The target is a hemerythrin domain-containing protein from a Gammaproteobacteria bacterium: MEKISDTFSSDHVRCDELFFRSEEHVQRHEWWQAKEILTRFIDEMNEHFLKEESILFPALNEHSANAAGPTQVMRLEHDDMRQLMQDMQSDIKKQDADHFLGSSETLMVMMRQHNTKEENILYPMADNILAGDQEKILAHIHEHKEKRGIAKWNKNEY

The starting design is an 88-residue minibinder with three helices: DEEDLRRLFRLLDEDGDDDDFDDLLKEFFKIFKNEYQDTREPFRQLRNTKDREERREAIEELEELHKKYWKALEEVLEKIFEKRRRRR

Backbone model:
Amino acid sequence: MEKISDTFSSDHVRCDELFFRSEEHVQRHEWWQAKEILTRFIDEMNEHFLKEESILFPALNEHSANAAGPTQVMRLEHDDMRQLMQDMQSDIKKQDADHFLGSSETLMVMMRQHNTKEENILYPMADNILAGDQEKILAHIHEHKEKRGIAKWNKNEY
Amino acid sequence: DEEDLRRLFRLLDEDGDDDDFDDLLKEFFKIFKNEYQDTREPFRQLRNTKDREERREAIEELEELHKKYWKALEEVLEKIFEKRRRRR
């Protein structure tokens, strides 16, 4: 019922919302809230990247050896974005709003260009070439979340 | 342009076969790799400069590169779509 593209694109929407909320708090010098929201943004981005890197990209590579090149480029872009997120965490610790907003501007351009390639090309292609394995892939995504994160977050938040 | 690319991909997806998608993936690697290589310096500059004009110039370059490589993706799709048409 749900397509592979739907689940991954919904991650992008949720991450975008958290990203802009973190910028808003930094612009207002609301450092505790900025730290809280940025931490959630980074957790969601890392979970999204891990699902792609451990489930989606390997599945594409299994169905077509020619997918290894494009998915390798996407992994390199994930690493660049991880570094920017680390910079933004450091900026909040220093309460350096100007540097944070420069780093967030860089990340926004990078995310937009990255997500456009996924949403318009890679995710629709995944829906097509992985259609026969859709239920298996979605089940792996669900199992991956339960082992790594959702239950942990629920317990830690009381 | 993104809307045009999505339209062309949808047309190929409706009638394309596995060979078409394999050819597409080969061409995407060339384009994605070249875009990544060409954007490294503007992103490095954007990460490292506080000067507003230098930042504005880097963003403009990144937008021009995105448009350039997006057009290249459209051309690959058109070529594969025309190849599929001829086989019929």

The site is mostly helical. It includes a hydrophobic patch around target P70, V73, I121 and M125, charged residues such as D80 and K117, and a stretch from E105 to Q113. Every structure and binding outcome here comes from a model's prediction, with nothing measured at the bench. Each step makes three swaps in the parent, the best binder so far, so one swap's share of the outcome can only be inferred.

What happens with F9V, E35Y and R47V? Binder F9 rests on target P124 and M125, E35 forms a salt bridge with K117, and R47 lies against L84 and T106 while pairing with D87. Predicted binding is essentially unchanged, and the parent stays. V9 keeps only P124 and V47 only T106, while Y35 lies along K117 and hydrogen-bonds to Q113. Either the two salt bridges matter little or new contacts offset them.

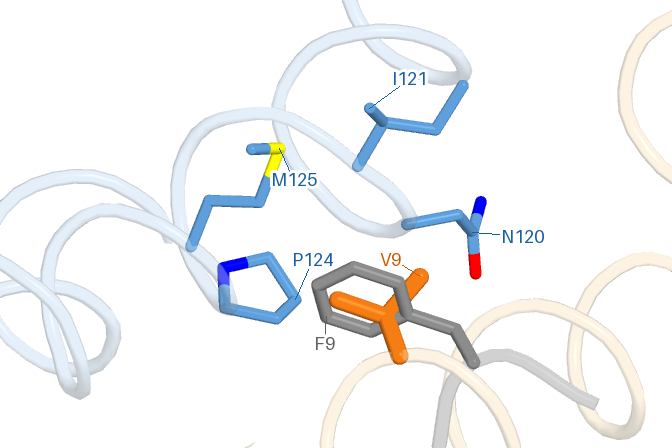
F9V beside target P124 and M125, with the old side chain in gray, the new one in orange and target residues in blue. Dashes in these pictures mark polar contacts in a single prediction; the text goes by what most predictions agree on, which may be fewer bonds.

How about F9L, R47K and R84V? The first two revisit the same contacts, and binder R84 has no steady partner on the target. The result is a predicted gain, and all three carry forward. L9 moves to target N128, K47 keeps L84 and T106 without the D87 bridge, and V84 stays clear of the interface. Binder F32 also picks up target I121, so hydrophobic packing may have tightened.

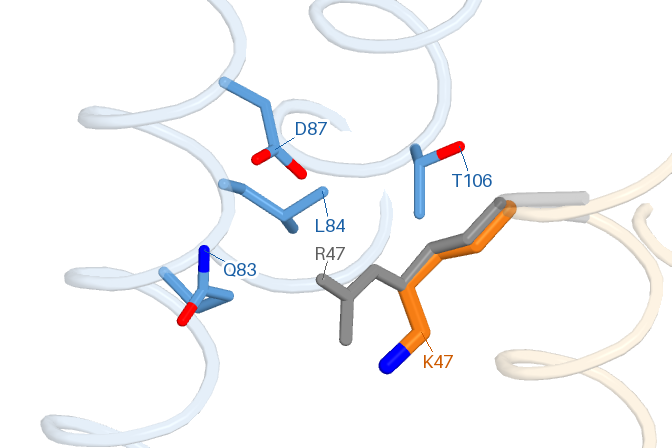
R47K with target L84, D87 and T106.

What do R6I, D13H and L46H do? In the new parent, R6 pairs with target D127, hydrogen-bonds to S5 and touches P124, though it sits near the like-charged K3. Binder D13 hydrogen-bonds to N128, and L46 rests on T106. Predicted binding is sharply reduced. I6 touches only N120, H13 meets N128 without a hydrogen bond, and H46 gains one to T106. The loss of helix 1's polar links plausibly outweighs that addition.

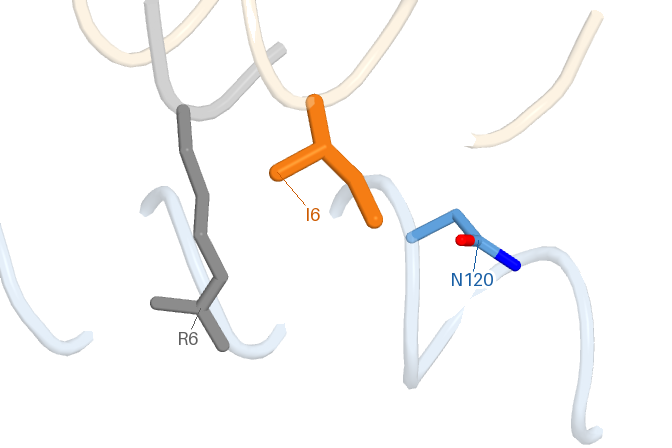
R6I near target N120, with the old binder overlaid on the new pose.

Where do E2N, L25I and E35Y lead? Binder E2 lies against target N120 and P124, with a backbone hydrogen bond to N120. L25 spans N66 and M125, and E35 pairs with K117. This step brings a predicted loss. N2 has no steady contact, I25 loses M125, and binder R6 parts from D127. Y35 sits as it did in the neutral first step, which casts more suspicion on the other two swaps.

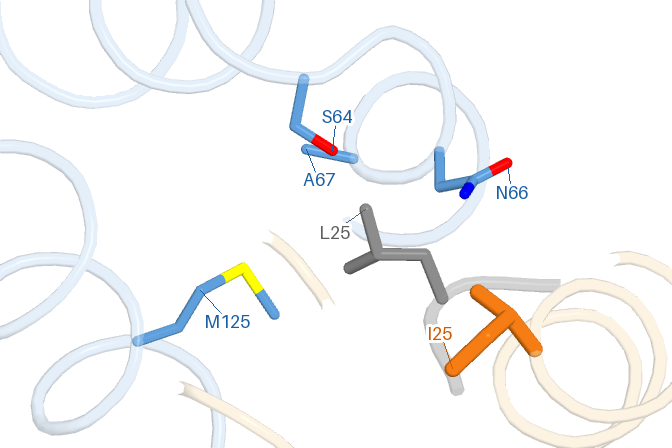
L25I with target N66, A67 and M125.

What comes of D1M, D22E and E35Q? Binder D1 grazes target N120, D22 hydrogen-bonds to N66, and E35 still pairs with K117. Predicted binding is improved, making this the new parent. M1 settles on I121, E22 keeps the N66 bond, and Q35 both hydrogen-bonds to K117 and lies against it. Methionine suits the hydrophobic I121 better than aspartate would, and a neutral amide seems enough for K117.

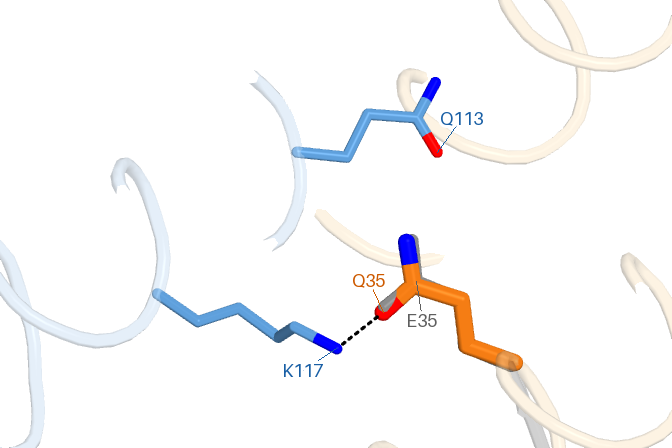
E35Q with target Q113 and K117.

How does the design take F21M, E22R and K33E? Binder F21 covers target M125 and I129, E22 bonds to N66, and K33 only brushes V73. The predicted loss is large, and the binder shifts on the target. Neither M21 nor R22 finds a steady partner, and E33 remains marginal. Losing two neighboring holds probably loosens this end of helix 2.

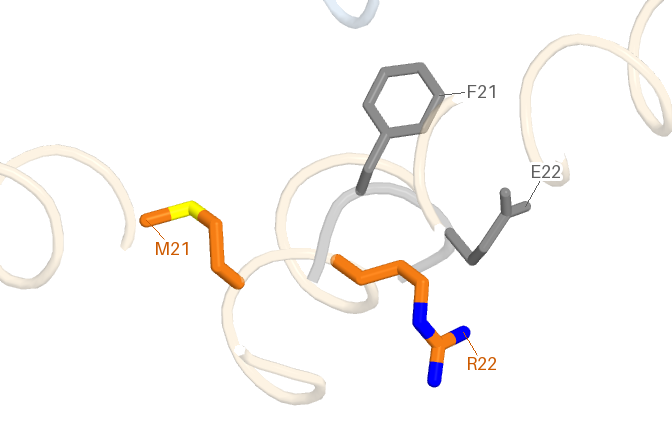
F21M and E22R, with the old binder overlaid on the new pose and no target residue near enough to draw.

What about R6F, Y36F and L46E? Binder R6 holds target S5 and D127, and L46 touches E105 and T106. Y36 lies across V73, L76 and E77 and hydrogen-bonds to D80. Predicted binding is reduced. F6 makes no steady contact, and F36 keeps the other three partners but has no hydroxyl for D80. E46 bonds to T106, though its charge may sit poorly near target E105.

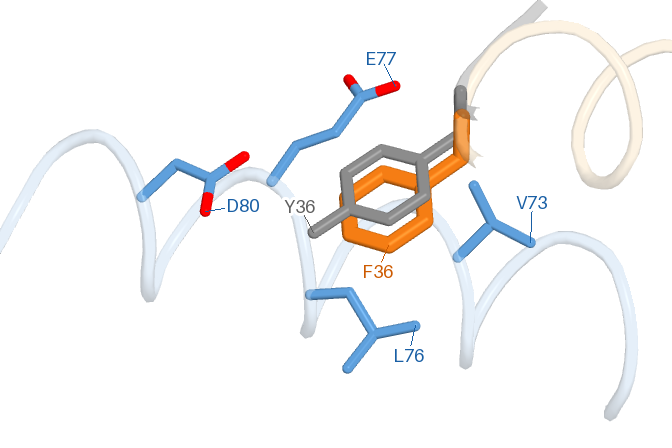
Y36F with target V73, L76, E77 and D80.

What follows from F28V, K47P and R55F? Binder F28 touches target I121, K47 now reaches L84, D87 and T106, and R55 pairs with E105. Predicted binding holds about level, so the swaps are not kept. V28 meets P70 and I121, P47 meets S103 and T106, and F55 lies on G102 and E105. Nonpolar contact again appears able to stand in for salt bridges.

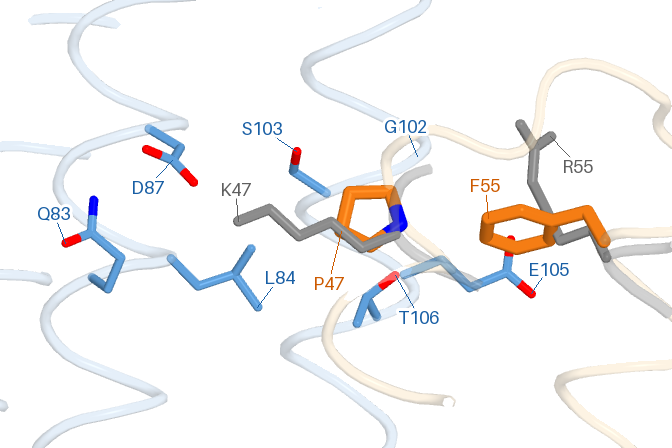
K47P and R55F with target L84, D87, S103, E105 and T106.

How do M1Y, E22K and F32M fare? Binder M1 rests on target I121 and E22 bonds to N66, while F32 nests among P70, V73, M74, K117, I121 and L122. A steep predicted loss follows. Y1 has no steady contact, K22 touches N66 without bonding, and M32 loses I121 and L122. The slimmer methionine probably fills this pocket less well than a ring.

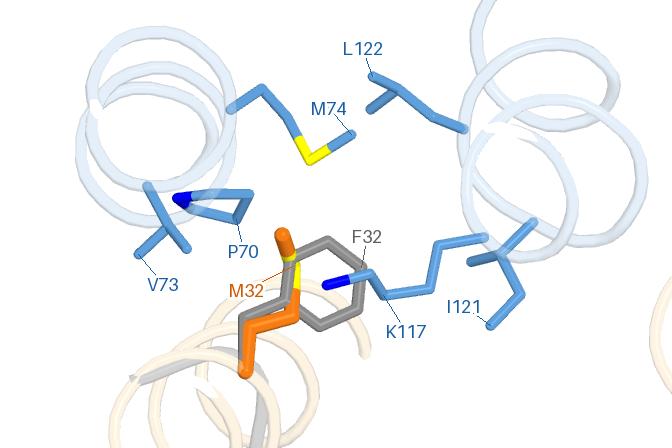
F32M among target P70, V73, M74, K117, I121 and L122.

What is the effect of E2Q, Y36F and L62K? Binder E2 sits on target N120 and P124, and Y36 bonds to D80. L62 covers V109 and makes a backbone hydrogen bond to Q113. Predicted binding is greatly reduced. Q2 keeps its packing and bonds to the backbone of E119, but F36 again loses D80 and K62 hardly reaches Q113. Lysine is likely a poor cover for the hydrophobic V109.

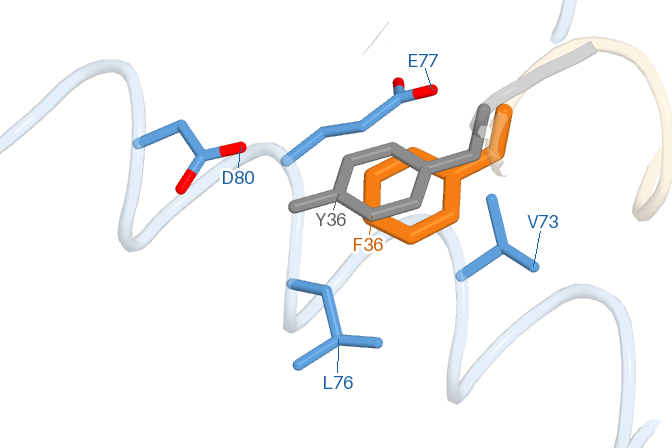
Y36F beside target V73, L76, E77 and D80.

And E22K, Q35E and W70N? Binder E22 bonds to target N66, Q35 bonds to K117, and W70 lies over T116 and N120. The pose moves, with a large predicted loss. K22 loses N66 and the small N70 only skims the surface, while E35 restores the K117 bridge. Earlier parents carried E35, so the missing tryptophan and the reversed charge at 22 are likelier causes.

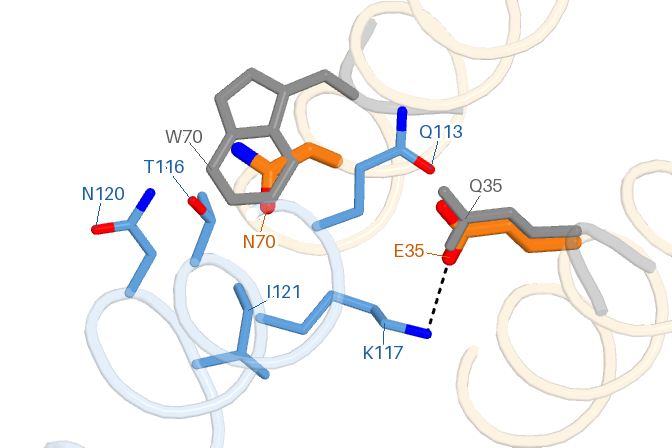
W70N and Q35E with target T116, K117, N120 and I121.

What changes with F28A, R55I and E63N? Binder F28 touches target I121, R55 pairs with E105, and E63 grazes Q113. The step is a predicted loss. A28 only brushes P70, I55 has no steady contact, and N63 remains marginal. Valine at 28 and phenylalanine at 55 were tolerated together, so these shorter side chains may simply fall short of the target.

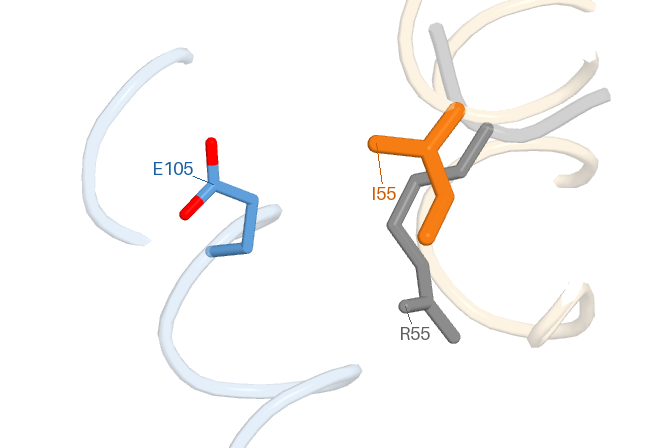
R55I beside target E105.

How does the parent respond to D13N, F29Y and N34G? Binder D13 bonds to target N128, F29 lies on G69, P70 and V73, and N34 has no steady partner. Predicted binding is about the same, and the parent is retained. Y29 keeps the whole patch, N13 only brushes N128, and G34 stays out of contact. The N128 bond looks dispensable, and position 29 seems to have room for a hydroxyl.

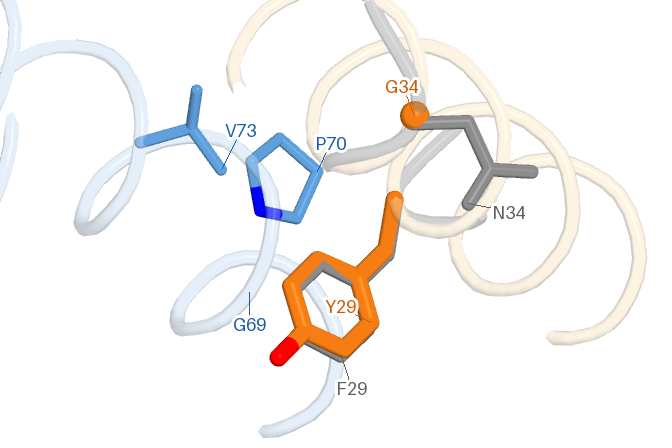
F29Y over target G69, P70 and V73.

What do L5W, K26E and F29H bring? Binder L5 touches target I121, K26 lies against N66, and F29 covers G69, P70 and V73. Predicted binding is reduced, and the binder repositions. W5 lands on M125 and N128, E26 loses N66, and H29 loses V73. The bulky tryptophan may displace helix 1, while histidine offers less hydrophobic surface than phenylalanine or tyrosine.

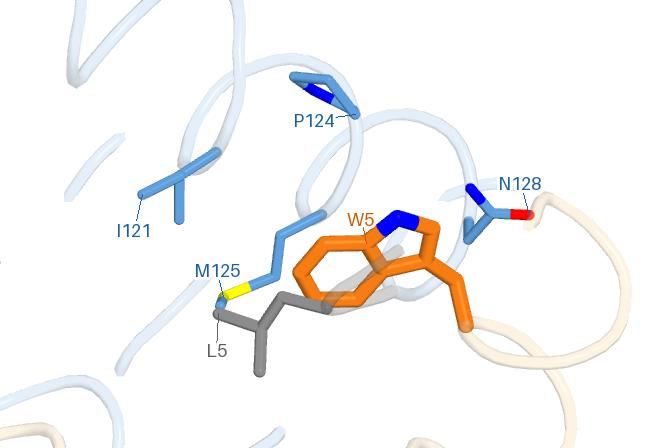
L5W near target I121, M125 and N128, with the old binder overlaid on the new pose.

What if the swaps are K26E, F32H and Y36H? Binder K26 touches target N66, F32 fills the pocket between P70 and L122, and Y36 stretches from V73 to D80. The answer is a predicted loss. E26 only skims the target. Both histidines hydrogen-bond to E77, and H32 also to K117, but H32 loses P70, I121 and L122, and H36 loses L76 and D80. The new bonds apparently do not repay the lost packing.

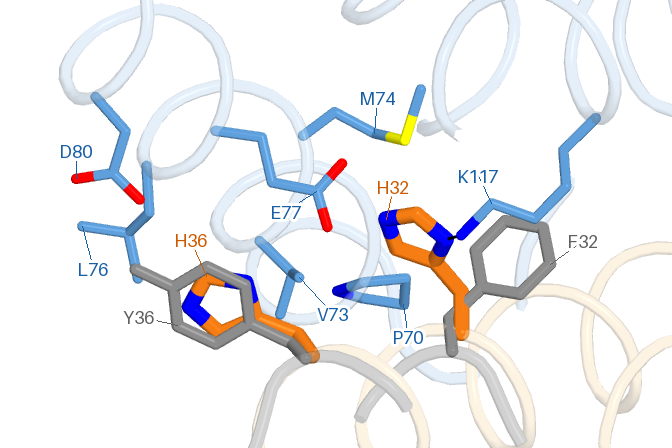
F32H and Y36H with target P70, V73, E77, D80 and K117.

How do L5H, L9E and F43Y play out? Binder L5 rests on target I121, L9 on N128, and F43 on V109 and M110. Predicted binding falls. Y43 keeps both partners and adds T106, but H5 moves to N120 and P124, E9 is left with glancing contact, and binder M1 leaves I121. Making this face of helix 1 polar is the likelier cost.

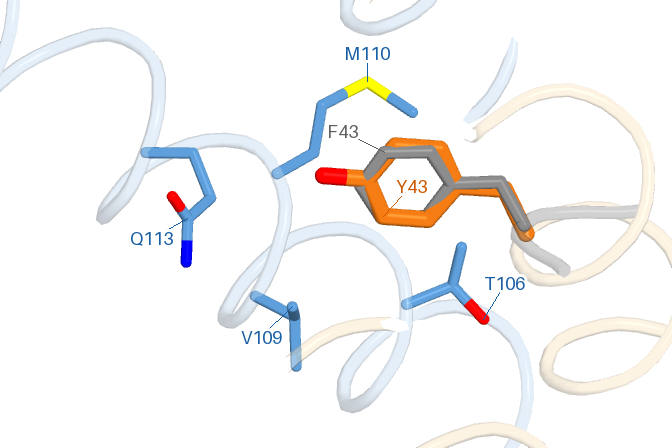
F43Y with target T106, V109 and M110.

What results from E2L, E22D and L62W? Binder E2 meets target N120 and P124, E22 bonds to N66, and L62 touches V109 and Q113. Predicted binding is reduced. L2 and D22 preserve their contacts, W62 trades V109 for M110, and binder R6 loses S5 and D127. Tryptophan may be too bulky here, though the contacts give no clear explanation.

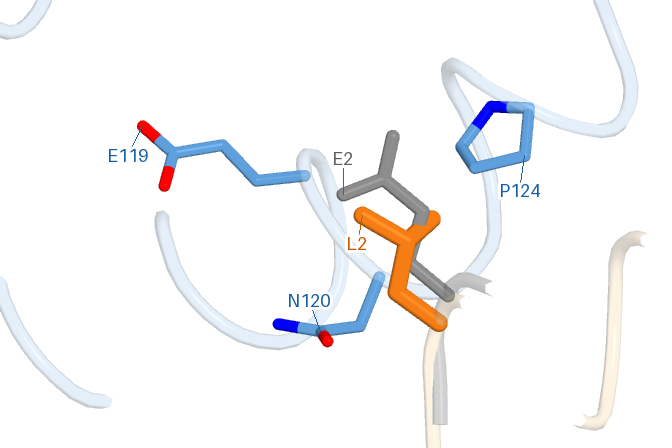
E2L with target E119, N120 and P124.

Where do F29V, Y36F and K47Y take the design? Binder F29 covers target G69, P70 and V73, Y36 bonds to D80, and K47 reaches L84, D87 and T106. The outcome is a large predicted loss. Y47 hydrogen-bonds to D87, but V29 keeps only P70 and F36 once more lacks D80. Weakening two central aromatic positions together probably accounts for much of the drop.

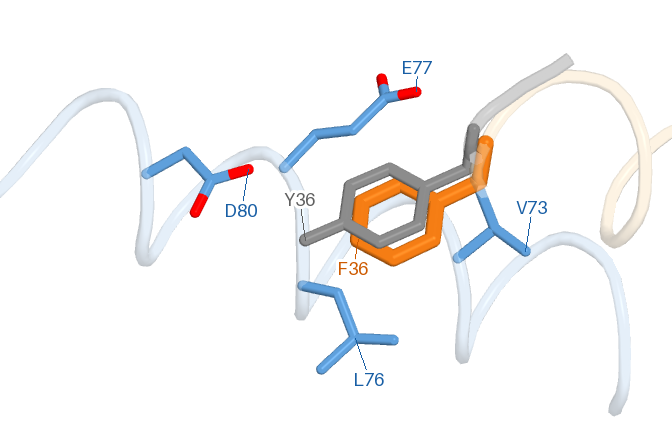
Y36F against target V73, L76, E77 and D80.

The best design comes from the fifth step and carries D1M, F9L, D22E, E35Q, R47K and R84V. Its predicted binding is improved over the start, and its interface is modelled with confidence: MEEDLRRLLRLLDEDGDDDDFEDLLKEFFKIFKNQYQDTREPFRQLKNTKDREERREAIEELEELHKKYWKALEEVLEKIFEKVRRRR

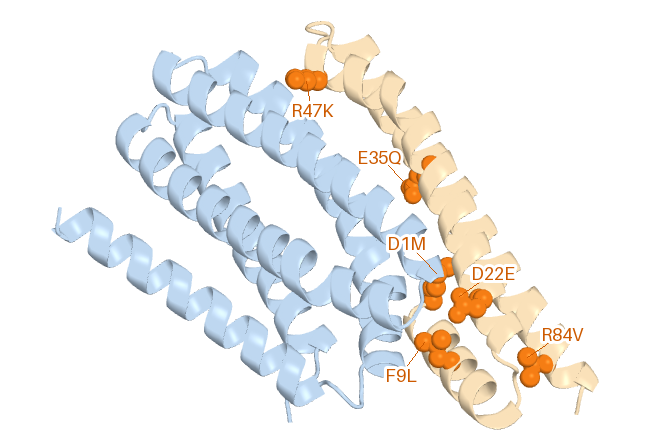
The whole final complex, with the target in pale blue, the binder in pale orange and side chains that differ from the start as orange spheres.

The predictions favor a row of large, mostly aromatic side chains along binder helix 2. F21 covers target M125 and I129, phenylalanine or tyrosine at 29 covers G69, P70 and V73, and F32 fills the pocket reaching I121 and L122. Position 36 appears to want tyrosine, since every step that removes its bond to D80 brings a predicted loss, although always alongside other swaps.

Around that core, the favored binder puts M1 and L5 on target I121, F43 and L62 on V109, and W70 over T116 and N120. Its polar links run from R6 to target D127, from an acidic residue at 22 to N66, and from Q35 to K117. Binder positions 47 and 55 look more forgiving, and their salt bridges seem replaceable by packing. The predictions argue against a positive charge at 22, smaller or more polar residues in the aromatic row, and charged side chains in place of the leucines at 9, 46 and 62.